Scientist: The target is the ferritin-like metal-binding protein YciE from Oceanospirillaceae.

Target sequence: MSYRTVGDILEFSEGLHRHASALYEQLRDDTQRERVDMMLKLLADHEQRLATALERYRDGNKAAILNEWHQFEAADVADIVMDAKELHMDISVTELVQLALKVDDYLISAYQQLAAEASSAEVRALFEDLANLEQAEKISAVRAALSVDDW

Starting minibinder: SKELLEIYKQLFIAFLAGEDVSDLEEELDEIEENLDEDDEEEEEELEQIEIAREFIDYDKRIYKKFFA

Folding the sequences together gives this model.
């Protein structure tokens, strides 16, 4: 059971999205298939928009809001990684995308829980906004991922 | 490069798992030592190596804050 500030939670979440975005961009350099490249670009942009939004929330909120303490267990993300059993050199592009989308789903649930447990209206609104943003971006990310499967 | 892609995969997975990434610094040093700055294609690779170093520094801070 761990406690983290709002600012720490935003920083961790931004890191998740920045790592995913950078990985997607690096995968583009390795693919020769135009449709896979386009999918990876859309996914990288999806992650970058979320990272940028989280950075703006960190920069735009008062210190009092950012310094509020909440229960948050970053190790719960590790459970997602454990479900993807062969996490090493053999992980495919498809498996990496699915893993990143599962992380996005975790964040939606985490933000909804943080909003429900929030001690102030400002923190509740912050996490509600983030949950809504993640949900809206998920639609775009799923569409990008489906664009390669010959639907 | 394939070596650099593997670094970014390892950074992503280690960040998710809450694992230390200090060993990746030596791998980046080795990749960088084999590059020629005068080659424009390798200049982009050098930029990506610098980005990966920034991720390593970031990951060390997050590891200390959330996992250590």
């Amino acid at each position: 059971m761990s406690y983290r500030t709002v600012g720490d939670i935003l920083e961790f979440s931004e890191g998740l999205h920045r790592h995913a975005s950078a990985l997607y961009e690096q995968l583009r350099d390795d693919t020769q298939r135009e449709r896979v490249d386009m999918m990876l670009k859309l996914l990288a942009d999806h992650e970058q928009r979320l990272a940028t939004a989280l950075e703006r929330y960190r920069d735009g909120n008062k210190a009092a809001i950012l310094n509020e303490w909440h229960q948050f267990e970053a190790a719960d993300v590790a459970d997602i990684v454990m479900d993807a059993k062969e996490l090493h050199m053999d992980i495919s592009v498809t498996e990496l995308v699915q893993l990143a989308l599962k992380v996005d789903d975790y964040l939606i649930s985490a933000y909804q829980q943080l909003a429900a447990e929030a001690s102030s209206a400002e923190v509740r609104a912050l996490f509600e906004d983030l949950a809504n943003l993640e949900q809206a971006e998920k639609i775009s990310a799923v569409r990008a991922a489906l664009s390669v499967d010959d639907w | 490069s394939k070596e650099l892609l593997e670094i970014y995969k390892q950074l992503f997975i280690a960040f998710l798992a809450g694992e230390d990434v200090s060993d990746l610094e030596e791998e980046l040093d080795e990749i960088e030592e084999n590059l020629d700055e005068d080659d424009e294609e390798e200049e982009e690779e050098l930029e990506q190596i610098e980005i990966a170093r920034e991720f390593i520094d970031y990951d060390k801070r997050i590891y200390k804050k959330f996992f250590a």

All structures and binding effects here are computed, not measured.

Would the binder mutant L11->F/F67->M beat the starting design? L11 grazes target H19, and F67, ending helix 3, rests on target A74 and A75.

Colleague: Probably not; it is predicted to fall far short. F11 still only grazes H19, while M67 leaves both alanines and just brushes target R4. Losing that aromatic cover may contribute.

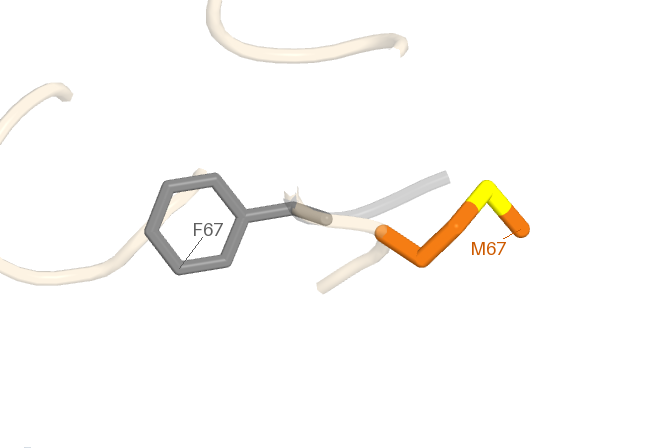
F67->M, with the old binder overlaid on the new pose and no target residue near enough to draw; close-ups show old side chains gray, new ones orange and target residues blue. Each close-up shows one of several predicted models, with close polar atoms joined by dashes; the description keeps to bonds found in a majority of the models.

Scientist: Is Y8->T/F66->V stronger or weaker? Y8 lies against target A22 and Q26; F66 sits among target R4, D8, F12, F72 and A74.

Colleague: Much weaker, by prediction, with no reliable placement. Short, branched side chains probably cannot fill the space these rings occupy.

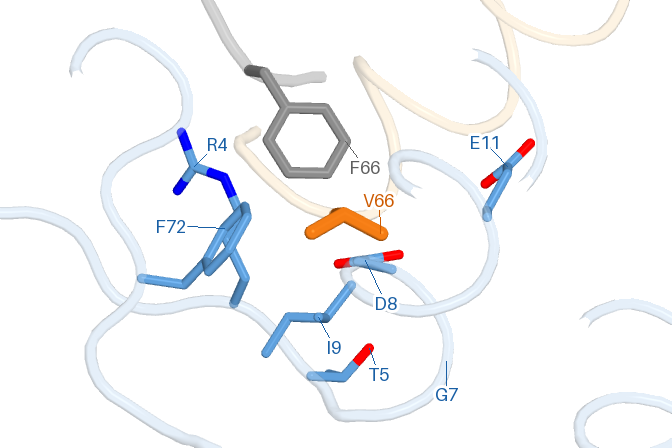
F66->V overlaid on the earlier pose, near target R4, D8 and F72.

Scientist: Does L5->V/F15->I/L16->M/F66->S hold on more tightly? In helix 1, L5 meets target Q26, L27 and D30; F15 meets target F12, G15, L16 and H19; and L16 meets target V77, V81, L99 and V103.

Colleague: Seemingly not; its predicted grip loosens greatly, and docking is uncertain. Several hydrophobic contacts change together, so none can be singled out.

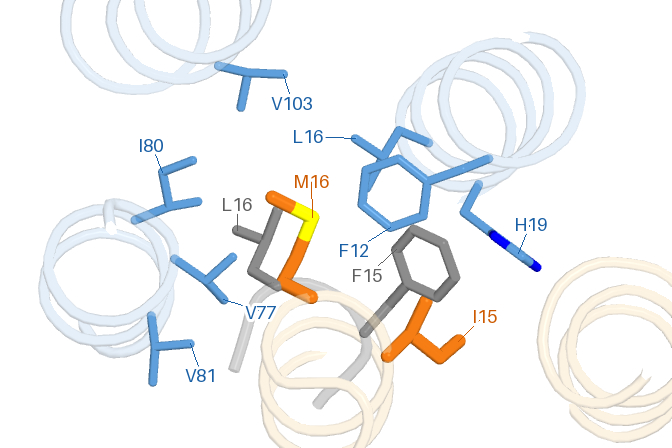
L16->M and F15->I near target F12, H19, V77 and V103.

Scientist: Is S1->E/L5->I/F12->R/K65->T a downgrade? S1 brushes target Q26, L5 touches target L27, and K65 pairs with target D8 and E11. Binder F12 nestles among target H19, A20, L23, L99 and A100.

Colleague: Yes, a large predicted downgrade, without a dependable pose. Putting charge in a greasy pocket and removing salt bridges could both hurt.

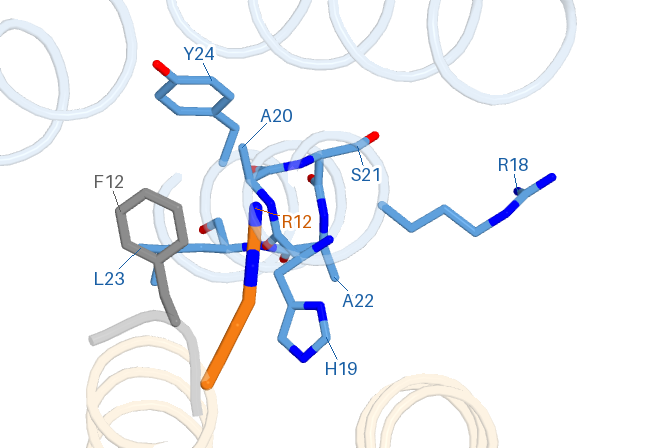
F12->R overlaid on the earlier pose, near target H19, A20 and L23.

Scientist: How would you classify F12->P/F66->L, which replaces both those embedded binder rings?

Colleague: Strongly affinity-reducing, in the model. P12 keeps only target H19, and L66 loses target F72 and A74. Proline may also distort helix 1.

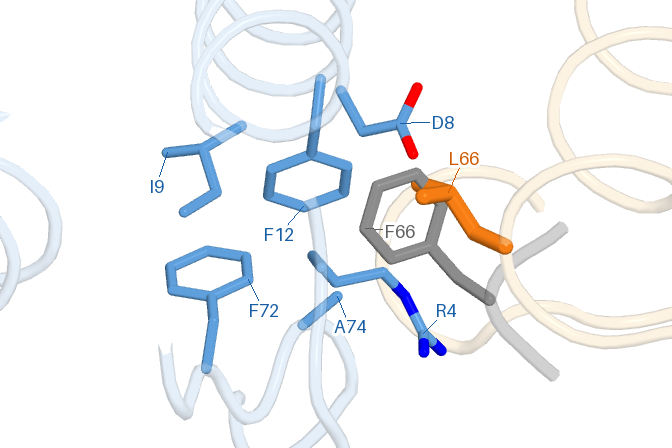
F66->L near target R4, F12, F72 and A74.

Scientist: Would F15->L/A17->L beat the starting design? F15 covers the target's G15 region, and A17 skims target A78 and V81.

Colleague: Probably not; they are predicted to be even. L15 keeps target F12, L16 and H19, and L17 settles against A78 and V81, though a backbone hydrogen bond to A78 goes. Position 15 apparently needs no ring.

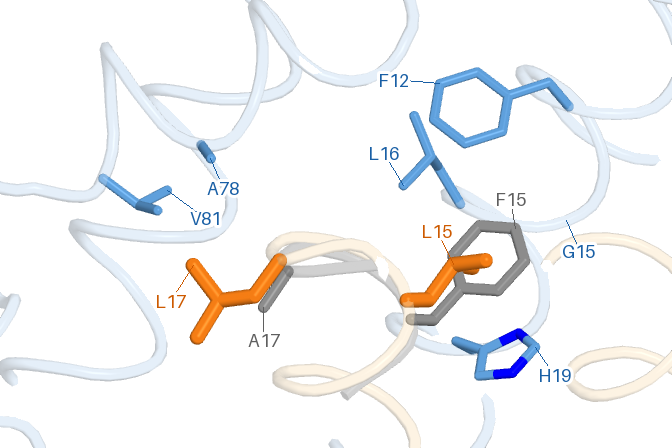
F15->L and A17->L near target F12, H19, A78 and V81.

Scientist: Is I13->M/F15->L/Y58->F/D59->N stronger or weaker? I13 grazes target V81, and F15 lies by target H19. In helix 3, Y58 hydrogen-bonds to the target backbone at E11 and G15, and D59 to H19.

Colleague: Stronger, by prediction, so it becomes the current lead. M13 reaches target M82 and L87, F58 lies against E11, G15 and H19 without the hydroxyl, and N59 keeps its hydrogen bond. Methionine's reach may help, but no edit is isolated.

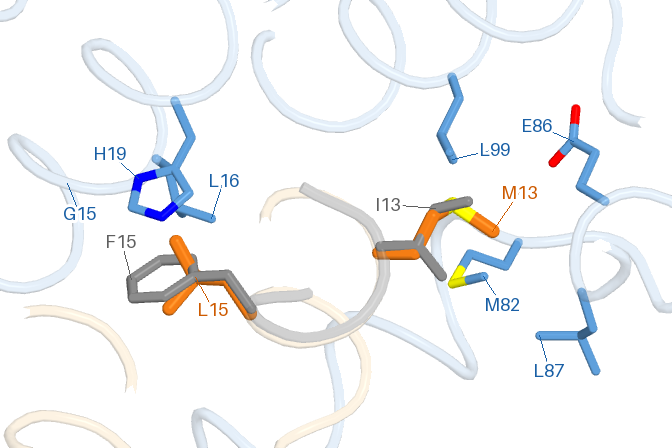
F15->L and I13->M near target H19, M82 and L87.

Scientist: Does F12->V/N59->Y hold more tightly than the current lead? Both old residues touch target H19.

Colleague: Seemingly not; the predicted grip is far looser, with no trustworthy pose. Valine probably underfills the pocket, and tyrosine may crowd H19.

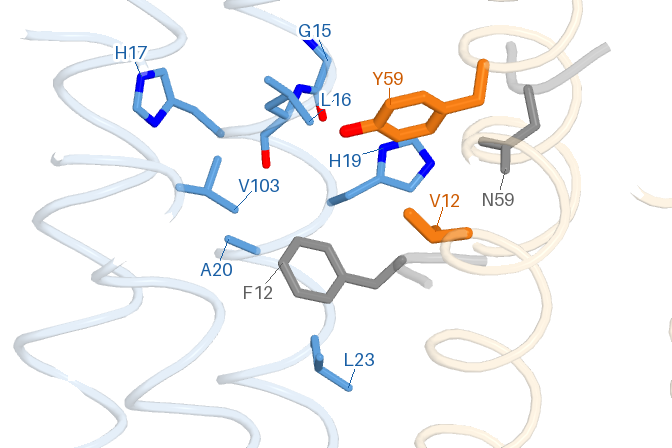
F12->V and N59->Y overlaid on the earlier pose, near target H19, A20 and L23.

Scientist: Is L11->M/F58->Y/R61->N/F66->A a downgrade? L11 and R61 skim target H19 and E11, respectively; F58 covers target G15, and F66 adjoins target F72.

Colleague: Yes, a steep predicted downgrade, with no clear docking. Y58 was in the starting design, so the space left by alanine is a likelier cause.

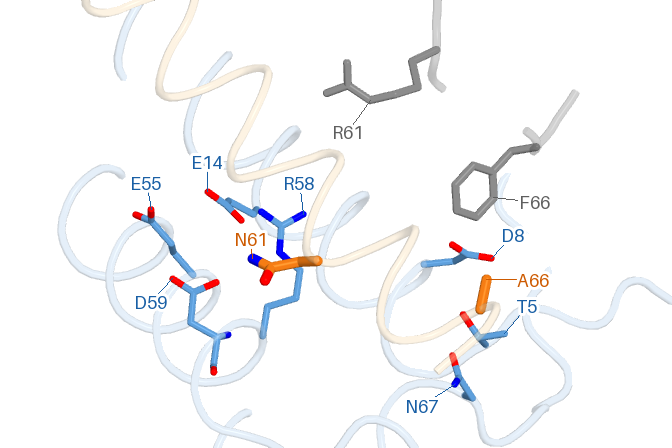
F66->A and R61->N overlaid on the earlier pose, near target T5, D8 and E14.

Scientist: How would you classify L5->V/E6->R/Q10->N/A17->L? L5 touches target Q26, L27 and D30. Q10 contacts target M89, E6 grazes it, and A17 grazes target A78.

Colleague: Neutral for predicted affinity, so the current lead stays. V5 keeps Q26 and L27, R6 and N10 find no stable partner, and L17 meets target V81. These positions seem tolerant.

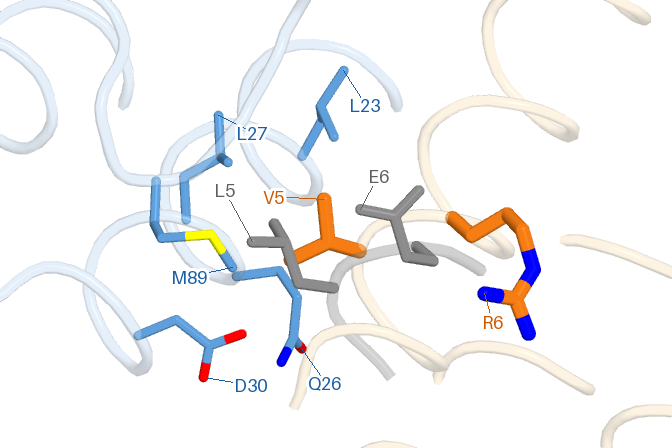
L5->V and E6->R near target Q26, L27, D30 and M89.

Scientist: Would L16->N/F66->R beat the current lead? Binder L16 touches target M82, L99 and V103, and F66 touches target F12 and F72.

Colleague: Probably not; it is expected to fall far short, and its placement is unresolved. Polar groups likely suit these hydrophobic surfaces poorly.

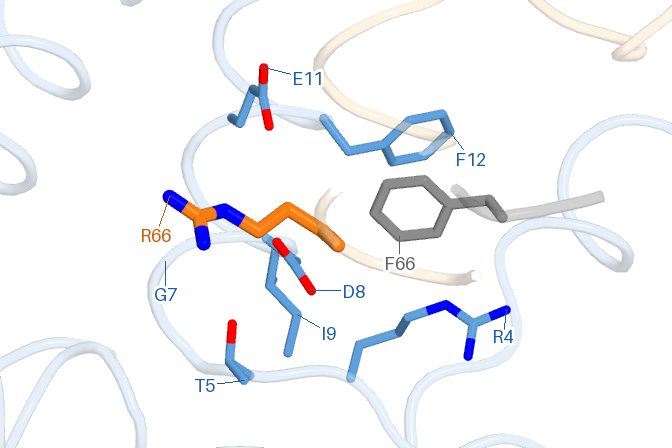
F66->R overlaid on the earlier pose, near target R4, D8 and F12.

Scientist: Is L5->F/F66->M stronger or weaker? L5 lies by target L27, and F66 spans target R4 to A74.

Colleague: Neither; predicted binding is comparable, and the edits are not kept. The pose shifts, F5 adds target L23, L87, H88 and M89, and M66 retains target F12 and F72 while adding I9. Flexible methionine may substitute for the ring, or F5 may compensate.

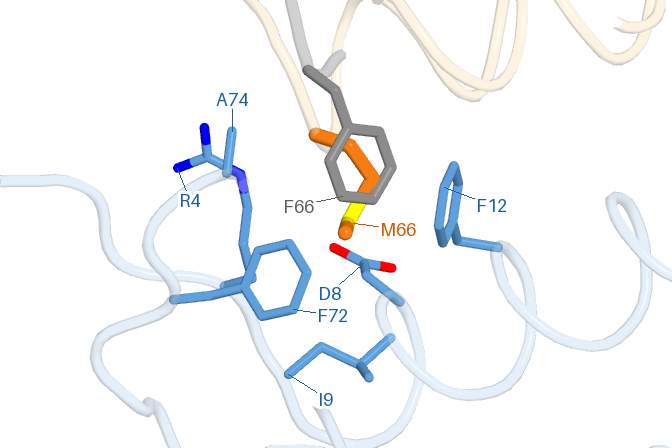
F66->M near target R4, I9, F12 and F72.

Scientist: Does L16->I/E44->K hold more tightly? Binder L16 sits against target M82, L99 and V103; E44, in helix 3, has no lasting target contact.

Colleague: Seemingly yes, by prediction, and it becomes the current lead. I16 keeps those neighbours and adds target V77 and A78, while K44 forms a salt bridge with target D29. Better filling, charge pairing or both could explain it.

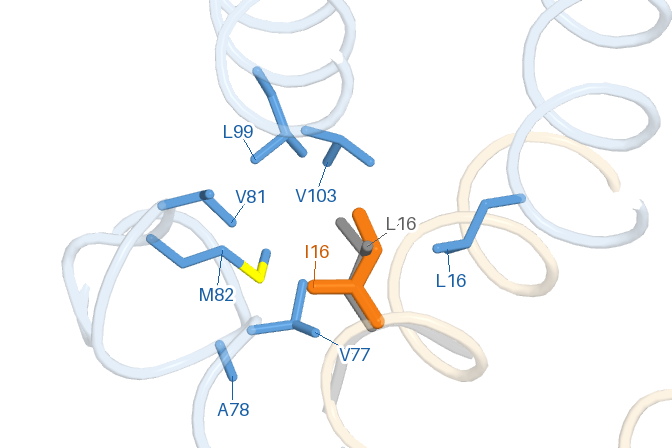
L16->I near target V77, A78, M82, L99 and V103.

Scientist: Is L15->G/E19->R a downgrade? L15 covers target F12, G15, L16 and H19; E19, in a loop, brushes target H88.

Colleague: Yes, a large predicted one. G15 on the binder only skims target F12 and L16, and R19 has no steady partner. Glycine probably leaves a gap and loosens the helix.

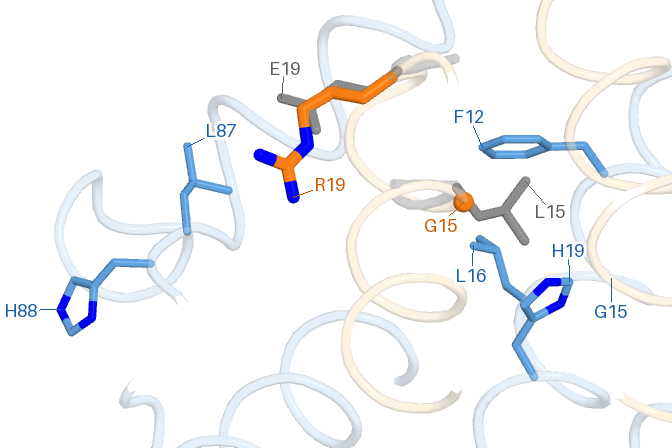
L15->G and E19->R near target F12, L16, H19 and H88.

Scientist: How would you classify L4->F/K9->R/N59->S/F66->Y? The old residues touch target Q26, L96, H19 and F72, respectively.

Colleague: Strongly affinity-reducing, as modelled. F4 and S59 keep their partners, and R9 moves to target L87. Y66 hydrogen-bonds to target D8's backbone but loses target F12, F72 and A74, so its hydroxyl may draw the ring out of place.

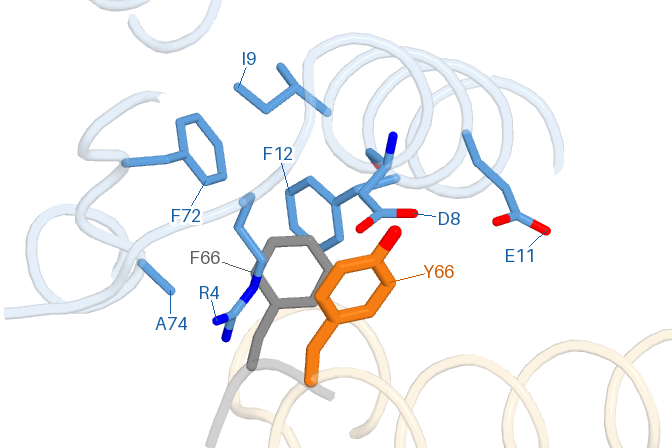
F66->Y near target R4, D8, F12 and F72.

Scientist: Would Y8->I/I16->N beat the current lead? Y8 lies on target A22 and Q26, and I16 fills the target's V77, L99 and V103 patch.

Colleague: Probably not; it is predicted to fall far short, with no settled pose. Asparagine again seems ill suited to that patch, though losing tyrosine may matter too.

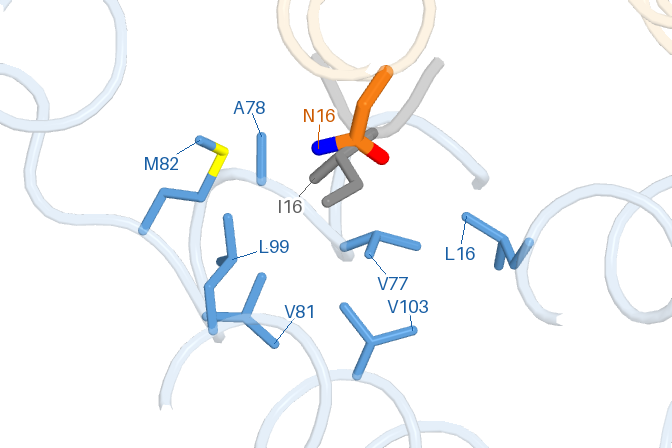
I16->N overlaid on the earlier pose, near target V77, M82, L99 and V103.

Scientist: Is M13->L/K44->R/I62->D/F66->Y stronger or weaker? M13 touches target M82 and I91, K44 pairs with target D29, and I62 and F66 touch target F12.

Colleague: Much weaker, by prediction. L13 moves to target V81 and A84, and R44 keeps the salt bridge. D62 sits near target E11, probably repelling it, while Y66 gains hydrogen bonds but again loses target F72 and A74.

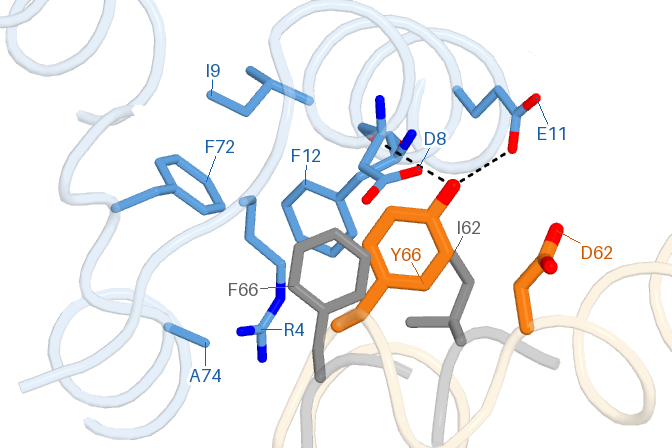
F66->Y and I62->D near target D8, E11, F12 and F72.

Scientist: Does F55->Q/F66->D hold more tightly? F55, in helix 3, covers target R18, H19 and A22; F66 occupies the pocket beside target R4.

Colleague: Seemingly not; its predicted grip loosens, though not drastically. Q55 keeps only H19, and binder F67 leaves target A74 and A75. D66 forms a salt bridge with R4, perhaps partly offsetting the lost packing.

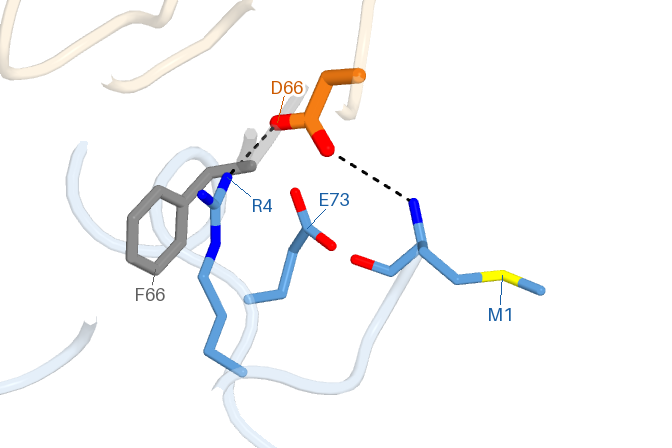
F66->D, with the old binder overlaid on the new pose, near target M1, R4 and E73.

Scientist: Which design is best overall?

Colleague: The one carrying I13->M/F15->L/L16->I/E44->K/Y58->F/D59->N, predicted to bind better than the start: SKELLEIYKQLFMALIAGEDVSDLEEELDEIEENLDEDDEEEEKELEQIEIAREFIDFNKRIYKKFFA

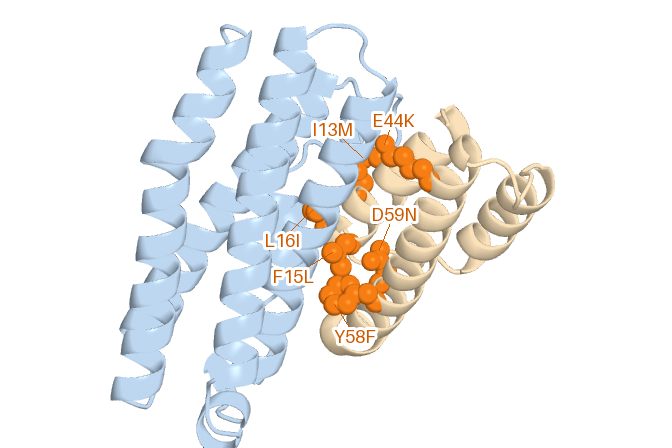
The final complex, with the target pale blue, the binder pale orange and changed side chains as orange spheres.

Scientist: What does this target want from a binder?

Colleague: The predictions favor hydrophobic contacts from helices 1 and 3, edged with complementary charges. On helix 1, they favor F12 in the target's L23 and L99 pocket, leucine or phenylalanine at 15, isoleucine or leucine at 16, and keeping Y8 and M13. On helix 3, they favor F66 against target F12 and F72, with methionine a possible substitute, and rings at 55, 58 and 67. Around these, N59 hydrogen-bonds to target H19, K44 pairs with target D29, and K65 with target D8 and E11.

They argue against small or polar residues at binder positions 12, 15, 16 and 66, tyrosine at 66, helix-breaking residues in helix 1, and an acid at 62. Because edits always come in groups, each of these preferences is an inference.